A binder for a helical protein surface has to solve two chemical problems at once. It must cover nonpolar side chains closely enough to exclude water, and it must offer partners to the polar and charged groups that it covers along with them. The site considered here mixed both kinds of chemistry. It belonged to a resolvase/invertase-type recombinase catalytic domain-containing protein from a Flavobacteriaceae bacterium, and the sequence used may represent just one domain.

Target sequence: MKILKYNQLDQSSDLNINKPRLSVLPNGDQILNITDICSKTLPFKKRENYKIISQMVEKNQMDIIIFPSLNKLGYNKLDILKTIKEFDDKGVNVCFKKENINTKNDDKSSNTVIYSILNFLISLFQNEDEIRKERQKDGIEKARLKGNYKKVGGKKPRLSIDQFFNKPKNSFCLEELKKGNSIRKSAINSDISAAQALKVKKFAEASGRL

Starting minibinder, 77 residues: MDIRDNPDAVERLLRRQGISPEDRPDLMEGNRMIVEAENGGFDKLSPSMQIVIRIMKRKQTAFLAELQRRDREAAAA

A model of the two together, with the target as the first chain:
Amino acid sequence: MKILKYNQLDQSSDLNINKPRLSVLPNGDQILNITDICSKTLPFKKRENYKIISQMVEKNQMDIIIFPSLNKLGYNKLDILKTIKEFDDKGVNVCFKKENINTKNDDKSSNTVIYSILNFLISLFQNEDEIRKERQKDGIEKARLKGNYKKVGGKKPRLSIDQFFNKPKNSFCLEELKKGNSIRKSAINSDISAAQALKVKKFAEASGRL
Amino acid sequence: MDIRDNPDAVERLLRRQGISPEDRPDLMEGNRMIVEAENGGFDKLSPSMQIVIRIMKRKQTAFLAELQRRDREAAAA
């Protein structure tokens, strides 16, 4: 059996601790000890030894990876879960000693319960990230429409939404869009660029005018 | 009261939000695991599994609440 024991330390005075160390047990099991000296917040995929670990997994040179605990992989839960699933999908039993969690059964099949938990949590964390990004994007756009954007990015705000639609060409273009005319036709009828007409449409939708 | 206890209601909520349960069996499987863990002896789970179930429940609660919020906004439109 080929076993990787992994650890992360913030600091070490032992200059040899970060060198991979191979031991062979009497039963023929091979133990490779790998330690990364880095911040505990550094993503696992950014750590010094990630590449060699990942290559060993790709080459089917690893049966089990033993982590001391879940919190040794960084703080981004989605990245951690995706890494666990990637290694398990490639035939590795991912073990967390503190939590007594193994992704594989003794027969090397994936533990159905653990695998379902991985998929479920990955889906929910991905959805949470998507919602957070949508709200951040919406907040920036709402701040721009209200004229507050300069507090965030240092750029001079464009017109407020009310000022934007008080301009006659923008107001006329809005009425053309309300009639069901295309962006291009609305732009022509309003004597503005197609880019400006698209902007009128987007601002009208964002402000409930369409 | 807790929508998780009604799997058909969870499925209907997912479908109204454009999420096919057939394409995302993990979402319904996770719901079932939370309910079974809580009904089938949560205290008998290892401390680590109790933590995992609590995380699953917390994240799913937030997810379902967001979908329900979108549902109410669509109904009000």

All structures and binding effects described here were predicted by computation, and none was measured. At each step, mutations were made in the baseline, meaning the best design so far, and the variant was compared with it.

## Step 1: Gly30 and Met33

In the binder's second helix, glycine 30 was changed to tyrosine and methionine 33 to tryptophan. The variant was predicted to be a far worse binder than the baseline. Gly30 had only grazed the target's Phe120, while Met33 had packed against target Val113 and Ile117. The variant could not be placed reliably on the target. Two large rings may have crowded a close approach between helices, although neither was tested alone.

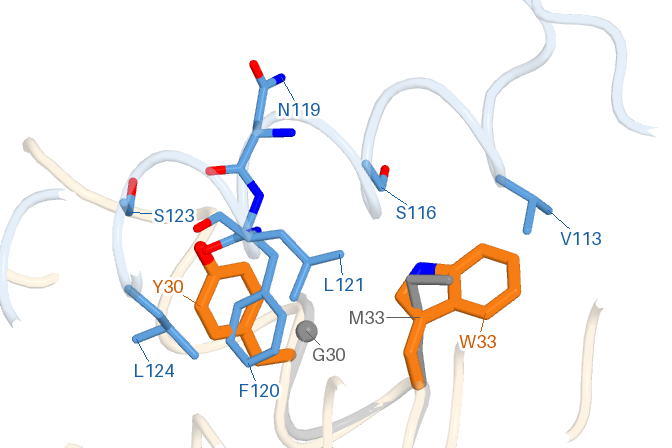
Glycine 30 to tyrosine and methionine 33 to tryptophan, laid onto the earlier pose near target Val113 and Phe120, with old side chains gray, new ones orange and target residues blue. The close-ups each come from a single predicted structure, whose polar contacts are dashed; the discussion ignores those that don't recur across predictions.

## Step 2: Met49

The mutation of methionine 49 to phenylalanine, in the binder's third helix, was computed to be strongly unfavorable for binding. Met49 had brushed target Ile117, and no dependable pose emerged once it was replaced. So light a contact did not explain so large a loss. Perhaps the rigid ring could not fit where a flexible chain had.

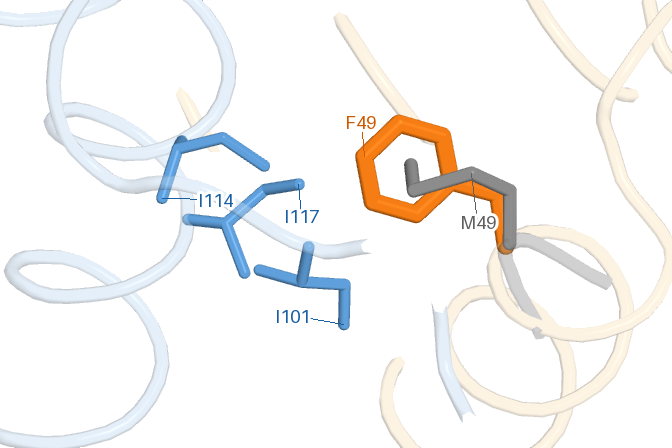
Methionine 49 to phenylalanine, laid onto the earlier pose beside target Ile101, Ile114 and Ile117.

## Step 3: Phe63

Against the baseline, phenylalanine 63 to leucine was predicted to leave a much poorer binder. Phe63, on the third helix, had rested on target Leu124 and Asn127. Leucine kept the nonpolar character, yet the variant's position on the target became uncertain. This suggested that the reach or flat face of the ring mattered.

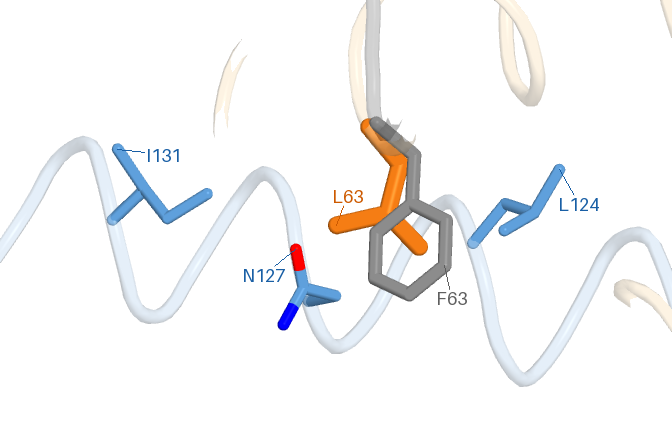
Phenylalanine 63 to leucine, laid onto the earlier pose near target Leu124, Asn127 and Ile131.

## Step 4: Lys59

With lysine 59 changed to proline, the binder was expected to fall far short of the baseline. The lysine had packed on target Leu124 and Phe125 and formed a salt bridge with target Glu128. Proline offers neither that length nor that charge, and it lacks the amide hydrogen needed within a helix. Lost contacts or a distorted third helix could explain why no credible complex was found.

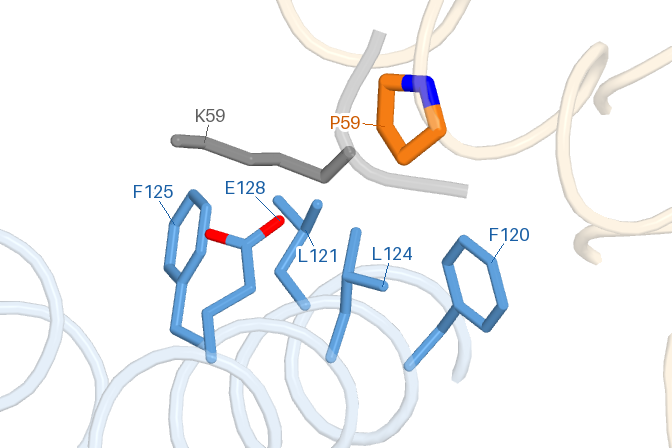
Lysine 59 to proline, with target Leu124, Phe125 and Glu128.

## Step 5: Glu29 and Gly30

For glutamate 29 to aspartate together with glycine 30 to serine, the prediction was simple: much worse binding. These second-helix residues had made only glancing contact with target Ser116 and Phe120, respectively, yet the variant had no trustworthy pose. Both replacements for Gly30 had now accompanied large losses, which hinted at little room there. Each had come with another mutation, however, so the cause remained open.

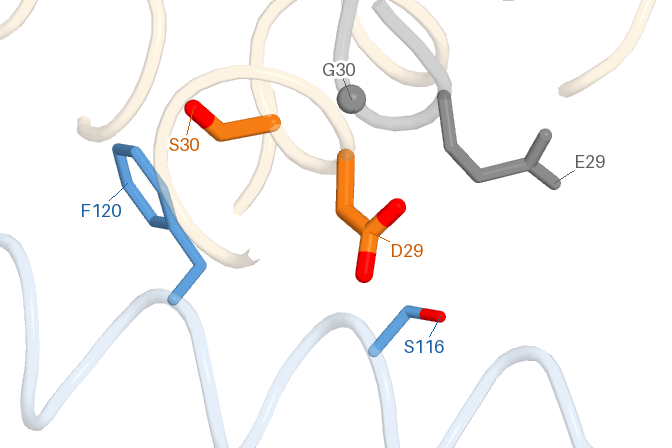
Glutamate 29 to aspartate and glycine 30 to serine, with target Ser116 and Phe120.

## Step 6: Met56

The binder's third helix was changed by methionine 56 to phenylalanine, and a severe impairment of binding followed in the model. Met56 had lain against a hydrophobic patch formed by target Ile117, Phe120 and Leu121. Phenylalanine is also hydrophobic, but the variant did not settle into a clear pose. Its wider, stiffer side chain probably fitted the patch badly.

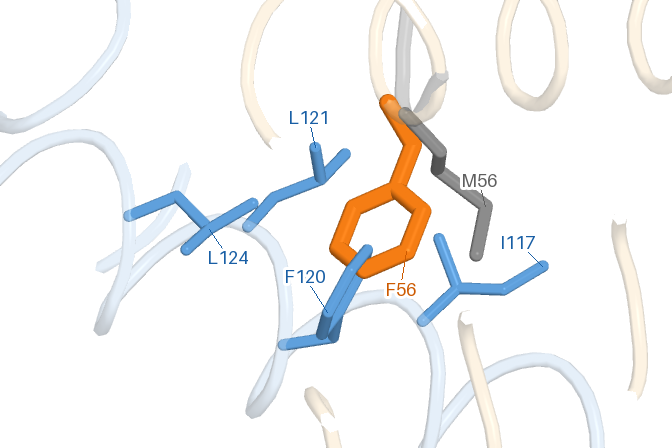
Methionine 56 to phenylalanine, laid onto the earlier pose among target Ile117, Phe120, Leu121 and Leu124.

## Step 7: Met56 again

The variant carrying methionine 56 to alanine was modelled as a much worse binder than the baseline. A methyl group could hardly span target Ile117, Phe120 and Leu121 as methionine had, and the complex was again poorly defined. Since both a larger and a smaller side chain had fared badly, the position appeared to require a particular shape.

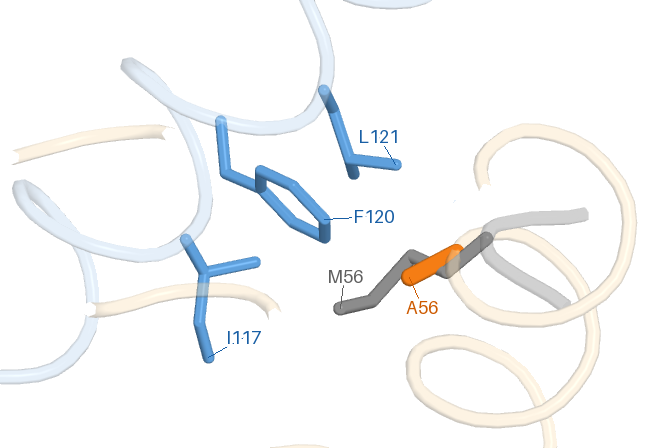
Methionine 56 to alanine, with target Ile117, Phe120 and Leu121.

## Step 8: Ser48 and Phe63

Serine 48 to leucine, paired with phenylalanine 63 to methionine, was predicted to be highly unfavorable for binding. Ser48, in the third helix, had packed on target Glu99 and hydrogen-bonded to its backbone, a bond that leucine's side chain cannot make. Methionine meanwhile replaced the ring that had covered target Leu124 and Asn127. Either loss might have left the variant without a reliable pose.

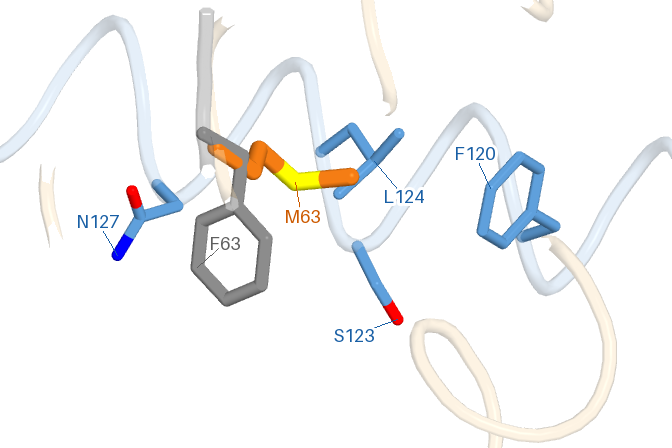
Phenylalanine 63 to methionine, laid onto the earlier pose near target Phe120, Leu124 and Asn127.

## Step 9: Ile51 and Met56

Compared with the baseline, isoleucine 51 to arginine and methionine 56 to isoleucine were expected to give a far poorer binder. Ile51, on the third helix, had made no lasting target contact, whereas Met56 had covered target Ile117, Phe120 and Leu121. No convincing complex was obtained. A poor fit for branched isoleucine would agree with the other results at position 56, but the new arginine could also have contributed.

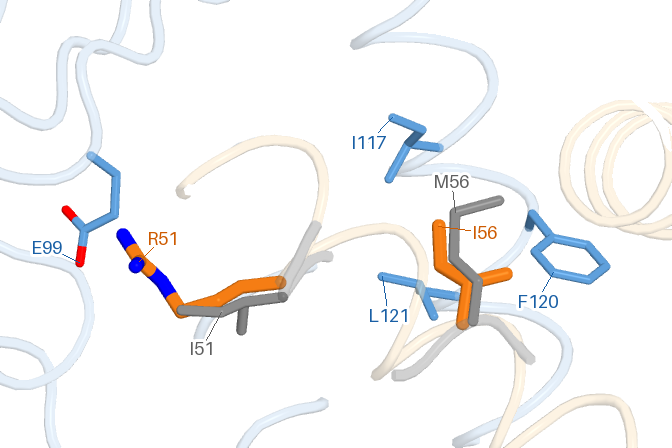
Isoleucine 51 to arginine and methionine 56 to isoleucine, laid onto the earlier pose near target Glu99, Ile117 and Phe120.

## Step 10: Arg24 and Leu27

As long as it carried arginine 24 to glutamate and leucine 27 to alanine, the binder was predicted to underperform the baseline badly. Arg24 had hydrogen-bonded to target Ser123, and Leu27 had packed on target Phe120. The pair reversed a charge and removed nonpolar bulk from the second helix. The pose became uncertain, and the two effects could not be separated.

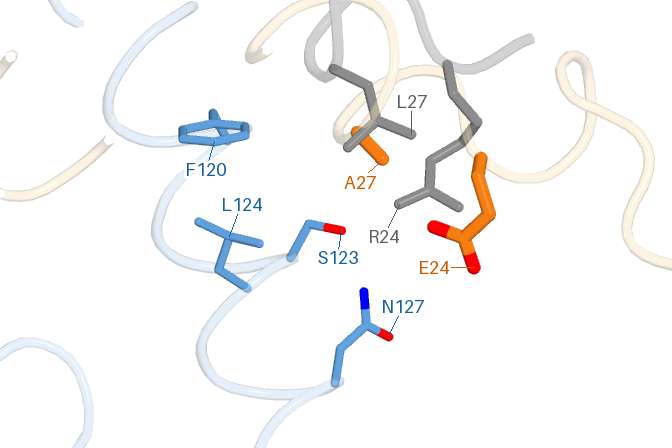
Arginine 24 to glutamate and leucine 27 to alanine, with target Phe120, Ser123 and Leu124.

## Step 11: Gln60 and Arg70

For glutamine 60 to phenylalanine with arginine 70 to glutamate, both in the third helix, the forecast was better binding. The variant became the baseline.

The pose shifted, but Phe60 packed on target Phe120 and Leu124 just as Gln60 had. An aromatic ring plausibly suited these nonpolar partners better than an amide, which is costly to strip of water. Position 70 gave up its salt bridge with target Glu134, and the new glutamate merely skimmed target Ala195. The ring offered the readier explanation, but neither mutation was isolated.

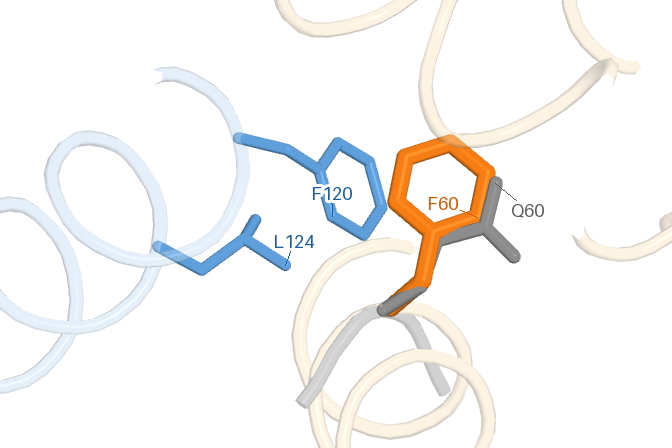
Glutamine 60 to phenylalanine, with the old binder laid onto the new pose beside target Phe120 and Leu124.

## Step 12: Phe63 and Glu73

The third helix was changed by phenylalanine 63 to glutamate and glutamate 73 to tyrosine. The computed consequence was a large impairment of binding. Glu73 had no persistent target contact, while Phe63 had packed on target Leu124 and Asn127. The variant could not be positioned with confidence. A carboxylate would be a poor neighbor for leucine, and loss of the ring was common to every variant at position 63, although Tyr73 may have played a part here.

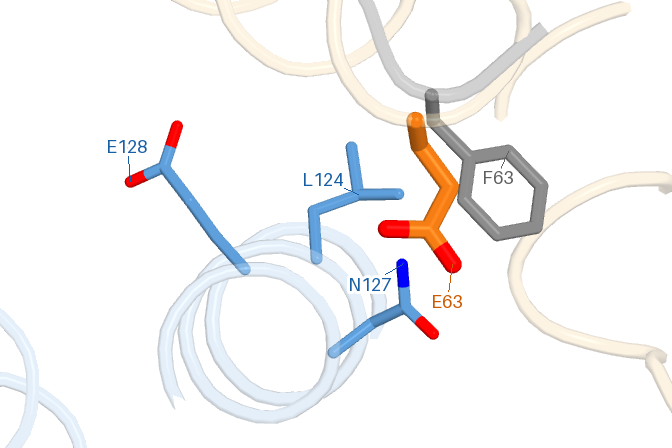
Phenylalanine 63 to glutamate, laid onto the earlier pose near target Leu124, Asn127 and Glu128.

## Step 13: Glu38

The variant with glutamate 38 to aspartate was predicted to be a better binder than the baseline, and it was carried forward. Neither side chain at this second-helix position held a steady contact with the target, but the pose moved. Binder Ile19, in a loop, came to pack on target Asn127, and binder Asp23 packed on target Ser123 and hydrogen-bonded to Asn127. In exchange, binder Arg24 lost its bond to Ser123, Ile34 left target Phe120, and Ser48 stopped packing on target Glu99. The effect was presumably indirect, and the contacts did not show how a shorter side chain produced it.

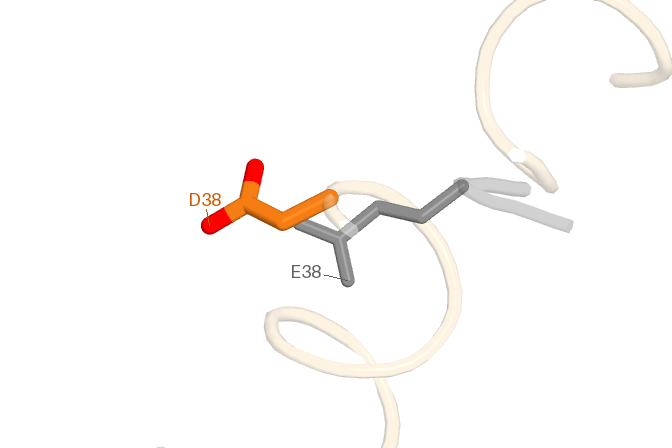
Glutamate 38 to aspartate, with no target residue near enough to be drawn.

## Step 14: Val52 and Arg58

Valine 52 to threonine, combined with arginine 58 to alanine, was computed to be unfavorable for binding, and the baseline was kept. On the third helix, Val52 had packed against target Glu99, Ile101 and Ile117. Thr52 retained only Ile117 of these and added a hydrogen bond to the backbone of target Asn100. Arg58 had hydrogen-bonded to target Asn71, and alanine offered nothing in its place.

As the pose shifted, binder Asp26 gained a salt bridge with target Lys77, and binder Ser48 and Ile51 engaged Asn100. However, the contacts that Ile19 and Asp23 had just acquired disappeared. The losses apparently outweighed the gains.

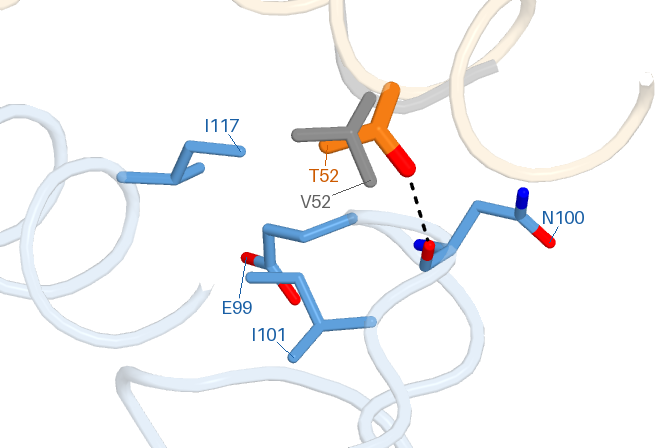
Valine 52 to threonine, with the old binder laid onto the new pose near target Glu99, Asn100, Ile101 and Ile117.

## Step 15: Pro25 and Val52

Against the baseline, proline 25 to alanine together with valine 52 to threonine was predicted to yield a better binder. Both mutations were kept.

Thr52 again gave up valine's packing on target Glu99 and Ile101 while staying on Ile117, and this time it hydrogen-bonded to both the backbone and side chain of target Asn100. Threonine is close to valine in shape but carries a hydroxyl, which seemed to suit this boundary between polar and nonpolar surface. Position 25, in the second helix, had no steady target contact before or after.

In the shifted pose, binder Asp23 and Asp26 formed salt bridges with target Lys77. Binder Ser48 traded its bonds to the backbone of target Glu99 and Asn100 for one from its own backbone to Asn100, and binder Ile51 left Glu99. Because Thr52 had also appeared in a losing variant, the difference probably lay in keeping Arg58, replacing Pro25, or both.

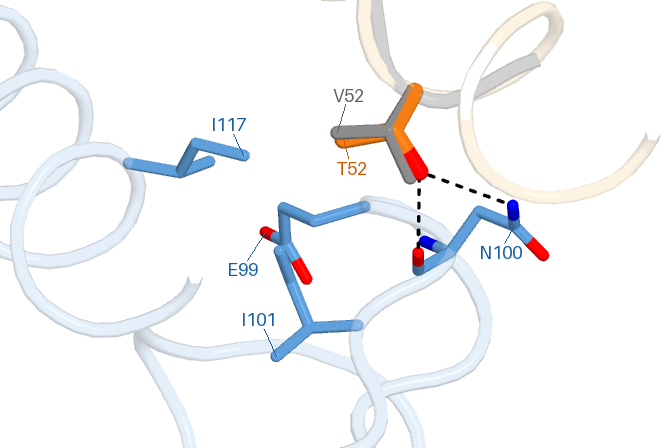
Valine 52 to threonine, with the old binder laid onto the new pose beside target Glu99, Asn100, Ile101 and Ile117.

## Step 16: Ala75

With alanine 75 changed to methionine, the binder was expected to track the baseline closely, and the mutation was not retained. Ala75, near the end of the third helix, had no stable target contact. Methionine only grazed target Ile183 and Arg184, probably burying too little surface to matter.

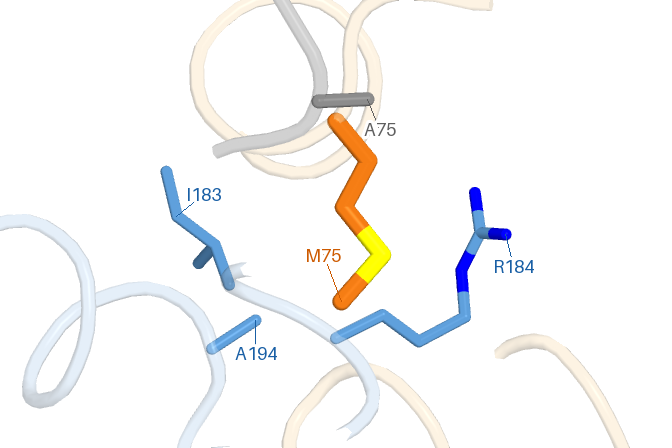
Alanine 75 to methionine, with target Ile183, Arg184 and Ala194.

## The resulting design

The best design was the one from step 15. It carried proline 25 to alanine, glutamate 38 to aspartate, valine 52 to threonine, glutamine 60 to phenylalanine and arginine 70 to glutamate. It was predicted to bind far better than the starting design, with a confidently modelled interface.

Final sequence: MDIRDNPDAVERLLRRQGISPEDRADLMEGNRMIVEADNGGFDKLSPSMQITIRIMKRKFTAFLAELQREDREAAAA

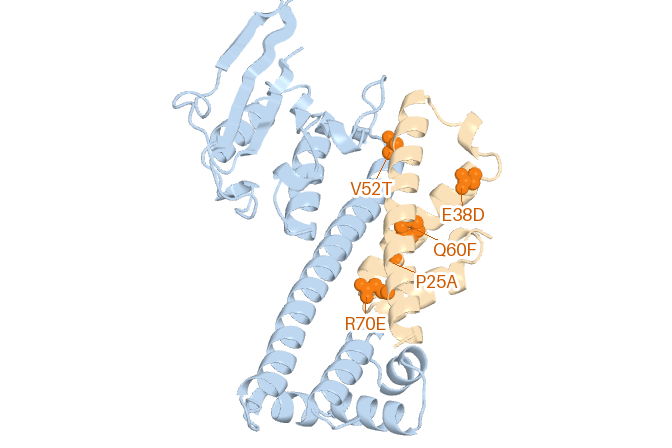
The whole final complex, with the target pale blue, the binder pale orange and the side chains that differ from the start as orange spheres.

## What the target asked of a binder

The predictions favored close nonpolar cover of the target helix bearing Ile117, Phe120 and Leu124. Binder Met33 and Met49 lay on Ile117, Met56 bridged Ile117 and Phe120, and Leu27 and Phe60 covered Phe120 and Leu124. Phe63 extended the packing toward target Ile131. Shape appeared to matter as much as hydrophobicity, with flexible methionine preferred at positions 49 and 56 and aromatic rings present at 60 and 63.

Around this core, the favored design matched the target's polar groups. Binder Ser48 and Thr52 supplied hydroxyls to target Asn100, while Asp23 and Asp26 paired with target Lys77 and hydrogen-bonded to Ser123. Glu70 and Glu73 formed salt bridges with target Arg135. Binder Lys59 still packed on target Phe125, although its charge now lay near that of target Lys98. Ala25 and Asp38 belonged to predicted improvements without steadily touching the target.

The predictions argued against replacing Met56 or Phe63, putting phenylalanine at position 49, or placing proline at 59 within the third helix. On the weaker evidence of paired mutations, they also discouraged adding bulk at positions 30 and 33 and trimming Leu27 or Arg58 to alanine.